# Fitting a nanobody to a nucleotidyl transferase surface, swap by swap

The surface this nanobody covers is a short helix and its flanking loops, where oily side chains sit among charged ones. It belongs to a polymerase nucleotidyl transferase domain-containing protein from unclassified Elusimicrobiota, and the sequence may be just one domain. All structures and outcomes here are a model's predictions, unverified by experiment.

Target: MSKKEILKTKQIIQKLFLSKNLRLDNIVIYGSSIKKLQNPDSDIDIMVISKDLRNKDIFEKIQLTRGIHRELVRQIKKPIDILYYSDKEWNNNSSLIVNIAKNEGFSLLK

Starting nanobody: EVQLVESGGGLVQTGDSLRLSCAASGSISSLTSAAWFRQAPGKQRELVARVDSEGETSYADFAKVRFTISRDTAKQTVYLQMSSLRPEDTAVYYCAVSSNNRVYWGQGTQVTVSS

Numbering runs sequentially along each chain and follows no antibody scheme. At the start, the binder's Ser33, Ala35, Phe37, Leu47, Ala96, Ser98 and Val103 all touch the target's Phe59. The binder's Arg50 forms salt bridges with the target's Asp57 and Glu60, while its Gln44 and Leu47 backbone hydrogen-bond to the target's Arg66 and Gln63, respectively.

Every swap is in the binder, and each mutant is built from and compared with the baseline, the best design so far.

## Mutant 1

Q: Is Ala35→Leu + Ser98→Ala a predicted upgrade over the baseline for binding?

A: No, it's a large downgrade. Ala35 in CDR1 and Ser98 in CDR3 both rest against the target's Phe59, and after the swaps the model cannot place the binder with confidence. Leucine may crowd the ring, though its effect can't be separated from the loss of serine's hydroxyl.

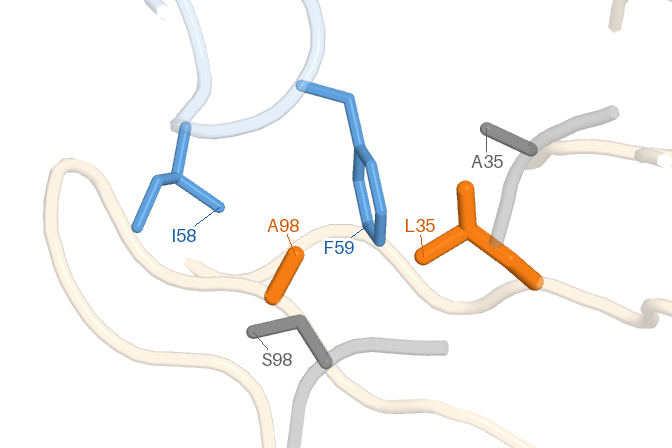
Ala35→Leu + Ser98→Ala beside the target's Ile58 and Phe59, with old side chains gray, new ones orange and target residues blue. The close-ups each come from a single predicted structure, whose polar contacts are dashed; the text goes by what most predictions agree on, which may be fewer bonds.

## Mutant 2

Q: Could you tell me whether Ala34→Ile + Ala96→Tyr improves predicted affinity?

A: No, predicted affinity drops sharply. CDR1's Ala34 only grazes the target's Phe59, whereas CDR3's Ala96 lies against it. The mutant has no reliable pose, plausibly because a tyrosine ring won't fit where a methyl group sat.

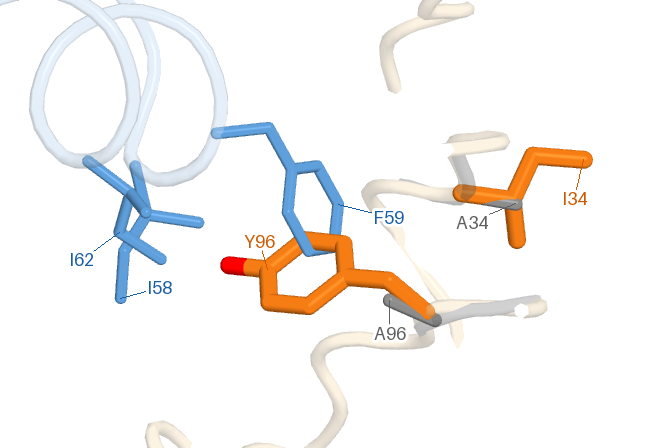
Ala34→Ile + Ala96→Tyr overlaid on the baseline pose, with the target's Ile58, Phe59 and Ile62.

## Mutant 3

Q: What's your verdict on Asp52→Thr + Val103→Tyr: a help, a hindrance, or neither for modelled binding?

A: A hindrance. Position 52 in CDR2 has no lasting target contact either way. In CDR3, Tyr103 keeps valine's contacts with the target's Ile58 and Phe59 and adds Ile62, but the binder's Leu47 loses Phe59. The larger ring may gain its reach at the cost of the fit elsewhere.

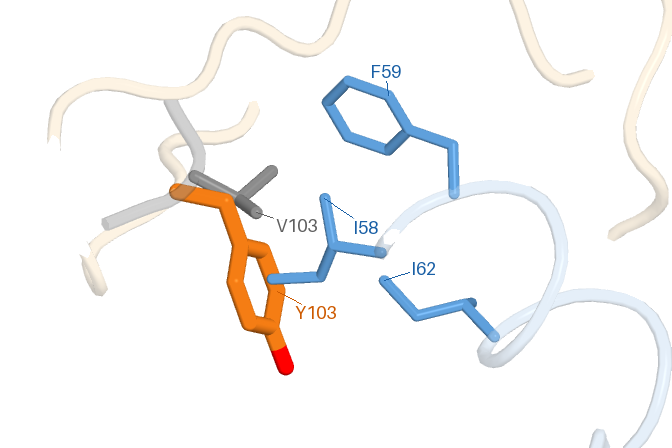
Val103→Tyr with the target's Ile58, Phe59 and Ile62.

## Mutant 4

Q: How would you describe the predicted impact of Ala35→Tyr + Ser98→Gln on binding?

A: Strongly negative, most likely. Two small side chains bordering the target's Phe59 grow at once, and no convincing complex emerges. Together they probably fill space that the ring needs.

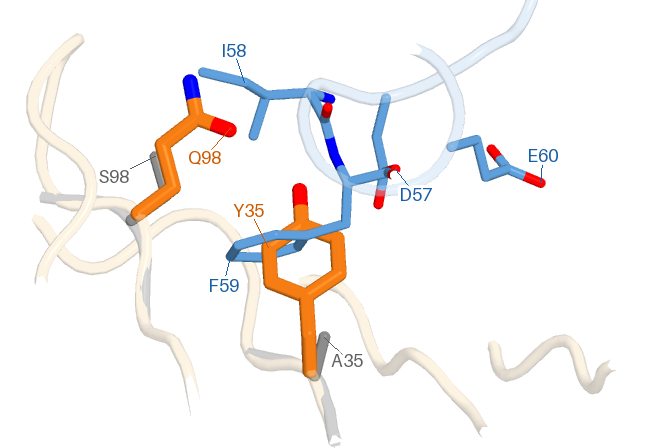
Ala35→Tyr + Ser98→Gln overlaid on the baseline pose, with the target's Asp57, Ile58, Phe59 and Glu60.

## Mutant 5

Q: Does the model see Arg50→Gly + Ala96→Ile as an upgrade for binding?

A: No, it's a steep downgrade, and the pose becomes uncertain. Glycine removes the positive charge that CDR2 offers the target's Asp57 and Glu60, while isoleucine puts branched bulk next to its Phe59. Either could be responsible.

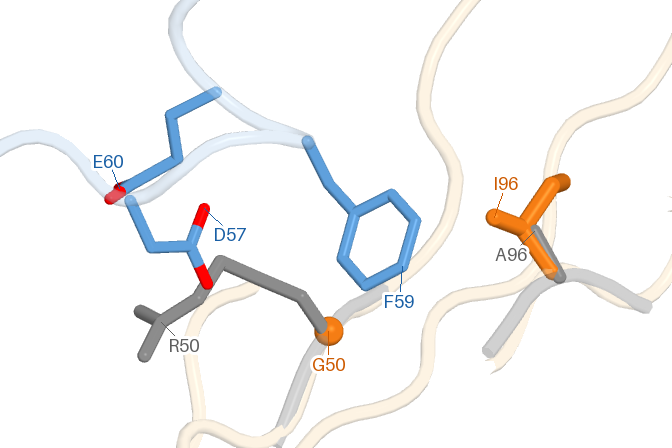
Arg50→Gly + Ala96→Ile overlaid on the baseline pose, with the target's Asp57, Phe59 and Glu60.

## Mutant 6

Q: I'd like to know whether Arg50→His + Val97→Phe is expected to improve affinity.

A: No, expected affinity drops. His50 hydrogen-bonds to the target's Asp57 and touches Phe59 and Glu60, but both salt bridges are gone. Shorter and mostly uncharged, histidine seems a weak substitute beside two acids. CDR3's position 97 only brushes the target's Phe59, before and after.

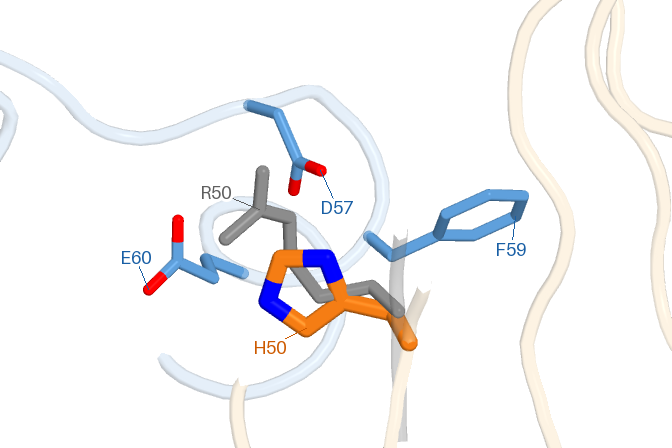
Arg50→His with the target's Asp57, Phe59 and Glu60.

## Mutant 7

Q: Could you give me a verdict on Asp52→Glu + Val97→Leu for predicted binding?

A: A hindrance. The model no longer settles on a pose, although the binder's Asp52 has no stable target contact to lose and its Val97 merely skims the target's Phe59. The contacts don't explain this one.

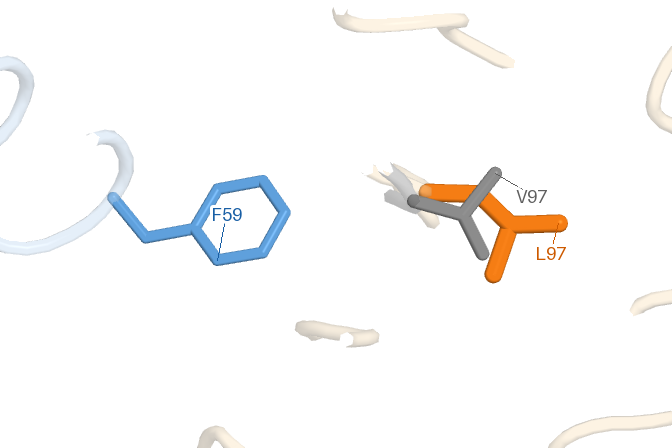
Val97→Leu with the target's Phe59.

## Mutant 8

Q: What impact is Arg50→Asp + Val97→Trp predicted to have on binding?

A: A very negative one, most likely, with no trustworthy pose. Aspartate puts a negative charge where arginine paired with the target's Asp57 and Glu60, so repulsion is a reasonable guess. The bulky tryptophan, replacing a valine at the fringe of the interface, may also contribute.

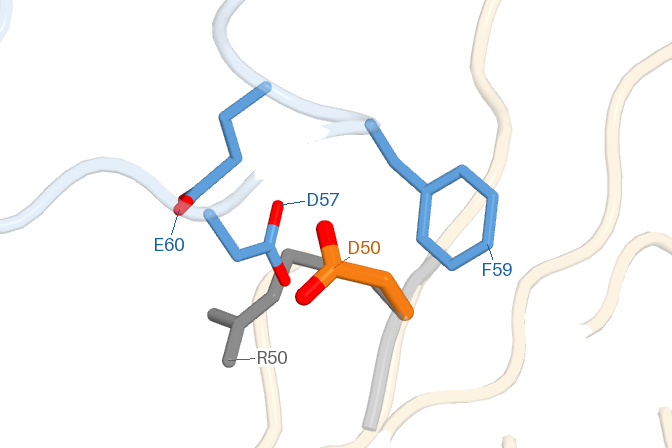
Arg50→Asp with the target's Asp57, Phe59 and Glu60.

## Mutant 9

Q: Is Ser98→Gly + Val103→Pro an upgrade in modelled binding?

A: Yes, it's an upgrade, and both swaps enter the baseline. Gly98 only grazes the target's Ile58 and Phe59, while Pro103 keeps Ile58 and trades Phe59 for Ile62. The binder's Leu47 also loses Phe59.

Between the two swaps, the binder's Asn101 now reaches a target strand, hydrogen-bonding to the Tyr84 backbone and leaning on Tyr85. It also hydrogen-bonds to the target's Lys61. Flexible glycine and rigid proline may together reshape CDR3 to allow this.

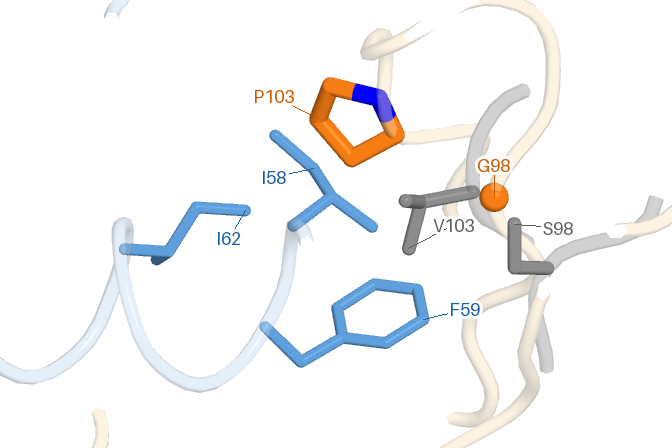
Ser98→Gly + Val103→Pro with the target's Ile58, Phe59 and Ile62.

## Mutant 10

Q: Could you say whether Arg50→Gly + Ala96→Gly raises computed affinity?

A: No, computed affinity drops. Gly96 largely lets go of the target's Phe59, and the binder's framework Trp105 picks up contact with that ring. Gly50 holds nothing of the target, so the lost salt bridges to Asp57 and Glu60 are the likelier cost.

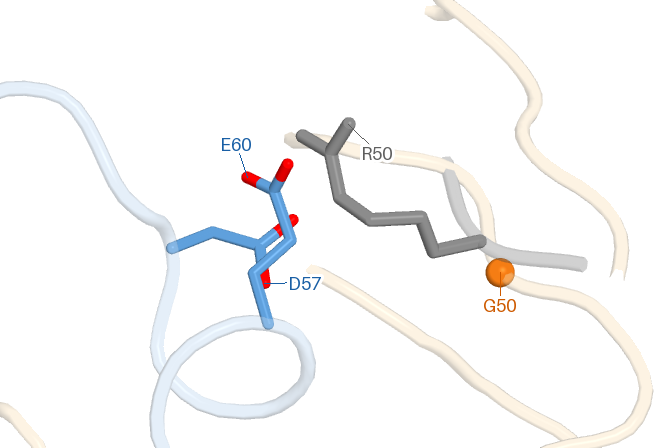
Arg50→Gly with the target's Asp57 and Glu60.

## Mutant 11

Q: Is Ala96→Thr + Arg102→Lys a help, a hindrance, or neither for predicted binding?

A: A hindrance. In the baseline, CDR3's Arg102 forms a salt bridge with the target's Asp81 and lies along Leu83. Lysine loses the bridge and scarcely reaches Leu83, which suggests that charge alone can't replace arginine's broad tip. Thr96 still meets the target's Phe59, but the binder's Arg50 parts from the target's Glu60.

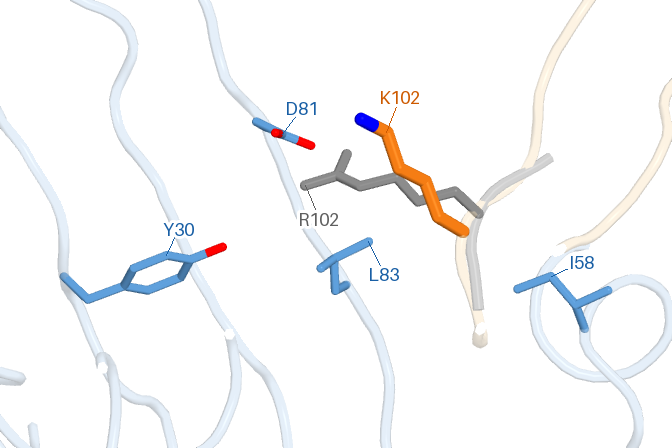
Arg102→Lys with the target's Tyr30, Ile58, Asp81 and Leu83.

## Mutant 12

Q: How would you sum up the modelled effect of Asn101→Gly + Pro103→Ala on binding?

A: Heavily negative, most likely. Gly101 gives up the target's Lys61, Tyr84 and Tyr85, leaving a faint touch on Ile58. Ala103 shifts from the target's Ile58 and Ile62 to Phe59, and the binder's Arg102 slips off Leu83. Without the amide and the proline ring, CDR3 seems to lose much of its grip.

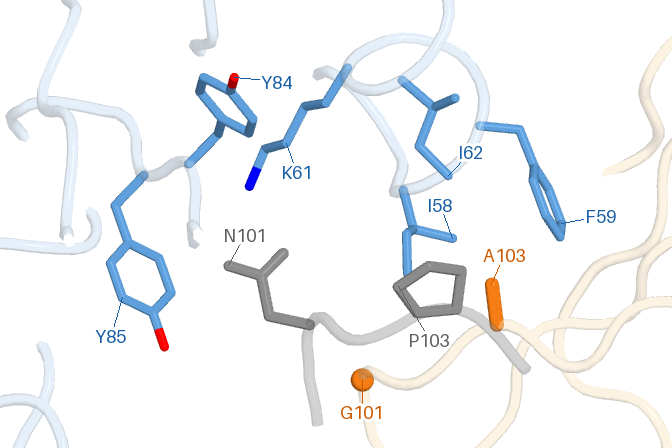
Asn101→Gly + Pro103→Ala with the target's Ile58, Phe59, Lys61, Ile62, Tyr84 and Tyr85.

## Mutant 13

Q: Should we expect Ala35→Met + Pro103→Ala to be an upgrade for binding?

A: No, it's a predicted downgrade. Met35 stays against the target's Phe59, and Ala103 again leaves the two isoleucines for that ring. The binder's Trp105 gains Phe59, but its Phe37 loses both Phe59 and Ile62, and its Leu47 backbone loses the hydrogen bond to Gln63. Flexible methionine may fit only by nudging the framework away.

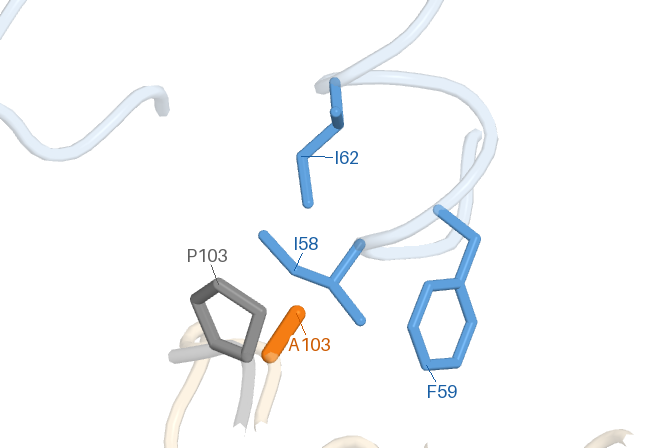
Pro103→Ala with the target's Ile58, Phe59 and Ile62.

## Mutant 14

Q: Would you tell me whether Ser33→Asp + Gly98→Thr improves modelled affinity?

A: No, modelled affinity falls steeply, and no dependable pose remains. CDR1's Ser33 borders the target's Phe59, so aspartate would set a charge against an oily ring, near the acidic Asp57. Threonine also adds bulk where glycine left room beside the target's Ile58 and Phe59.

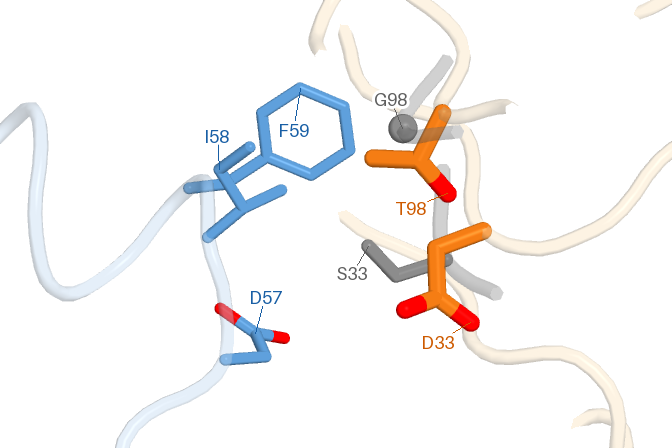
Ser33→Asp + Gly98→Thr with the target's Asp57, Ile58 and Phe59.

## Mutant 15

Q: May I have your verdict on Asp52→Gly + Gly98→Thr for computed binding?

A: A hindrance. Gly52 drops a marginal contact with the target's Asp57. Thr98 sits more snugly against the target's Ile58 and Phe59 than glycine does, yet the binder's Asn101 loses Lys61, Tyr84 and Tyr85. This supports the idea that Gly98 lets the loop reach those residues.

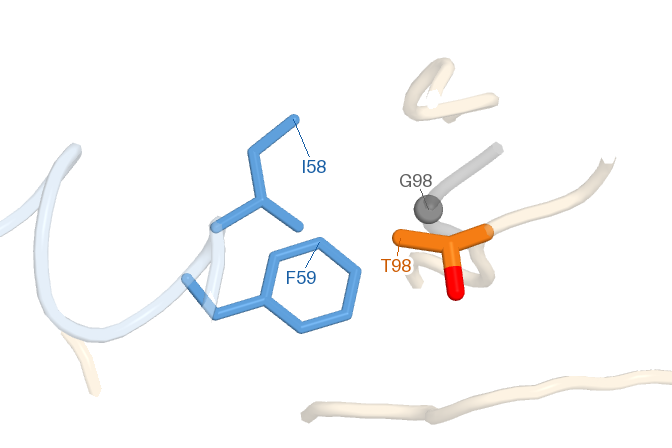
Gly98→Thr with the target's Ile58 and Phe59.

## Mutant 16

Q: How would you describe the expected impact of Ala34→Met + Ala96→Gly on binding?

A: Positive, most likely, and both swaps join the baseline. Met34, like alanine, only skims the target's Phe59. Gly96 draws back from the ring and the binder's Trp105 meets it, as in mutant 10, but here Arg50 is retained. Removing the methyl group may let the two aromatics come together, though methionine's share of the gain is unknown.

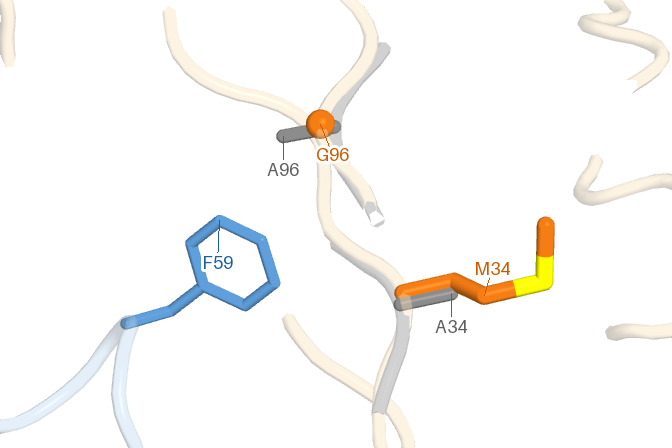
Ala34→Met + Ala96→Gly with the target's Phe59.

## Mutant 17

Q: Is Gly96→Ala + Asn101→Gln predicted to be an upgrade for binding?

A: No, it's a downgrade. Ala96 returns to the target's Phe59 and the binder's Trp105 leaves it. The longer Gln101 keeps the target's Tyr84 and Tyr85 and adds Leu83, but misses Lys61. The binder's Arg102 also loses its salt bridge to Asp81, and a new hydrogen bond from the binder's Arg45 backbone to the target's Arg66 apparently can't compensate.

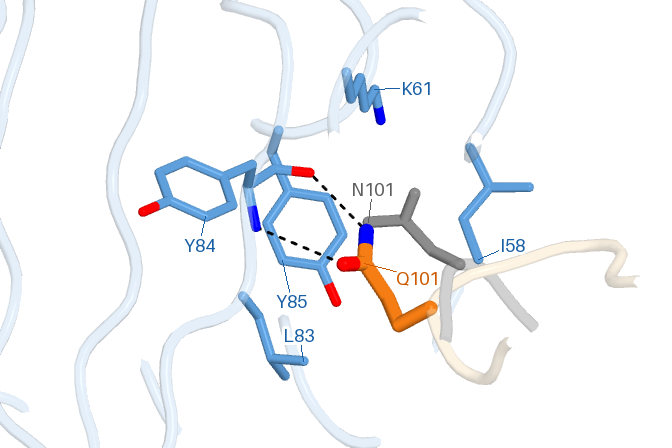
Asn101→Gln with the target's Ile58, Lys61, Leu83, Tyr84 and Tyr85.

## Mutant 18

Q: I'd be obliged to hear whether Ser33→Trp + Ala35→Phe improves predicted affinity.

A: No, predicted affinity plunges, and the model finds no firm placement. Ser33 fits against the target's Asp57 and Phe59, and Ala35 against Phe59. Aromatic rings can stack well, but these two probably have no room to do so.

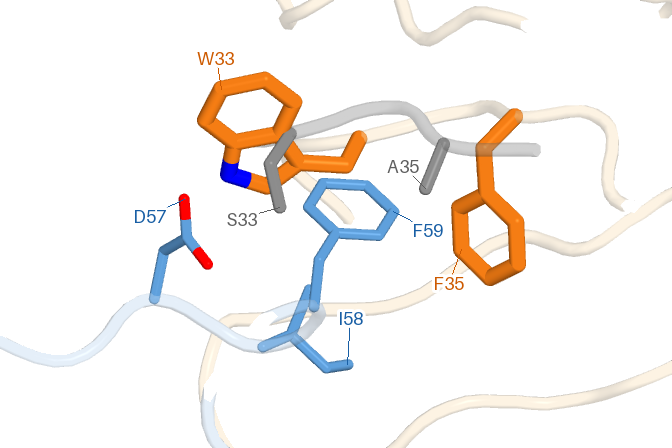
Ser33→Trp + Ala35→Phe with the target's Asp57, Ile58 and Phe59.

## Mutant 19

Q: And your verdict on Gly98→Ile + Asn101→Ser for modelled binding?

A: A major hindrance, leaving the pose unresolved. Isoleucine may crowd the target's Ile58 and Phe59, and serine may be too short to span its Lys61 and Tyr84 as asparagine does.

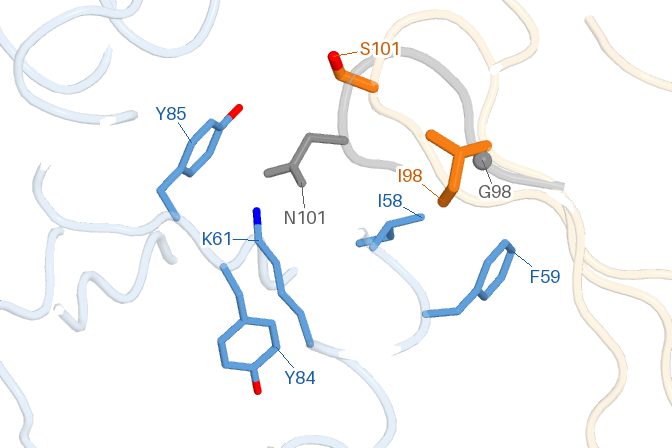
Gly98→Ile + Asn101→Ser overlaid on the baseline pose, with the target's Ile58, Phe59, Lys61, Tyr84 and Tyr85.

## What this target wants

The best design is mutant 16, carrying Ala34→Met + Ala96→Gly + Ser98→Gly + Val103→Pro. It is predicted to bind far better than the start, although the model is only moderately confident in its interface.

Final nanobody: EVQLVESGGGLVQTGDSLRLSCAASGSISSLTSMAWFRQAPGKQRELVARVDSEGETSYADFAKVRFTISRDTAKQTVYLQMSSLRPEDTAVYYCGVGSNNRPYWGQGTQVTVSS

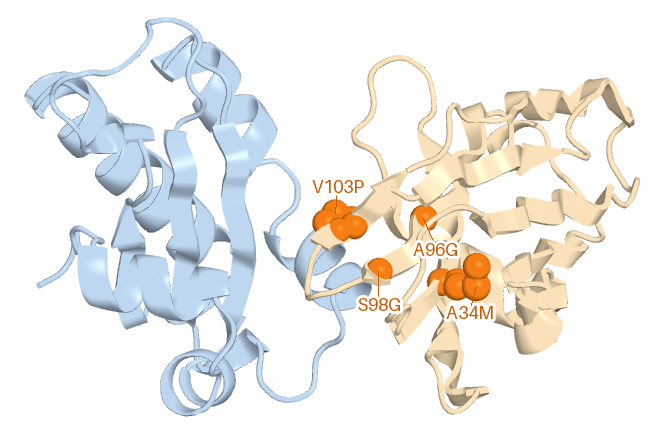
The whole final complex, with the target pale blue, the binder pale orange and side chains that differ from the start as orange spheres.

Above all, the predictions favor leaving room for the target's Phe59. That means small binder residues at 33 and 35 and glycines at 96 and 98, with the framework's Phe37 and Trp105 supplying aromatic contact. Pro103 suits the target's neighboring Ile58 and Ile62.

Around that core, they favor the binder's Arg50 facing the target's Asp57 and Glu60, Asn101 linking Lys61 to Tyr84 and Tyr85, and Arg102 against Asp81 and Leu83. The binder's Gln44 and Leu47 add hydrogen bonds to the target's Gly67 backbone and Gln63, respectively.

Because the swaps come in pairs, these preferences are inferences. Still, the predictions argue against adding bulk at 33, 35, 96 or 98, placing acids at 33 or 50, and replacing either arginine or Asn101, even with a close chemical relative.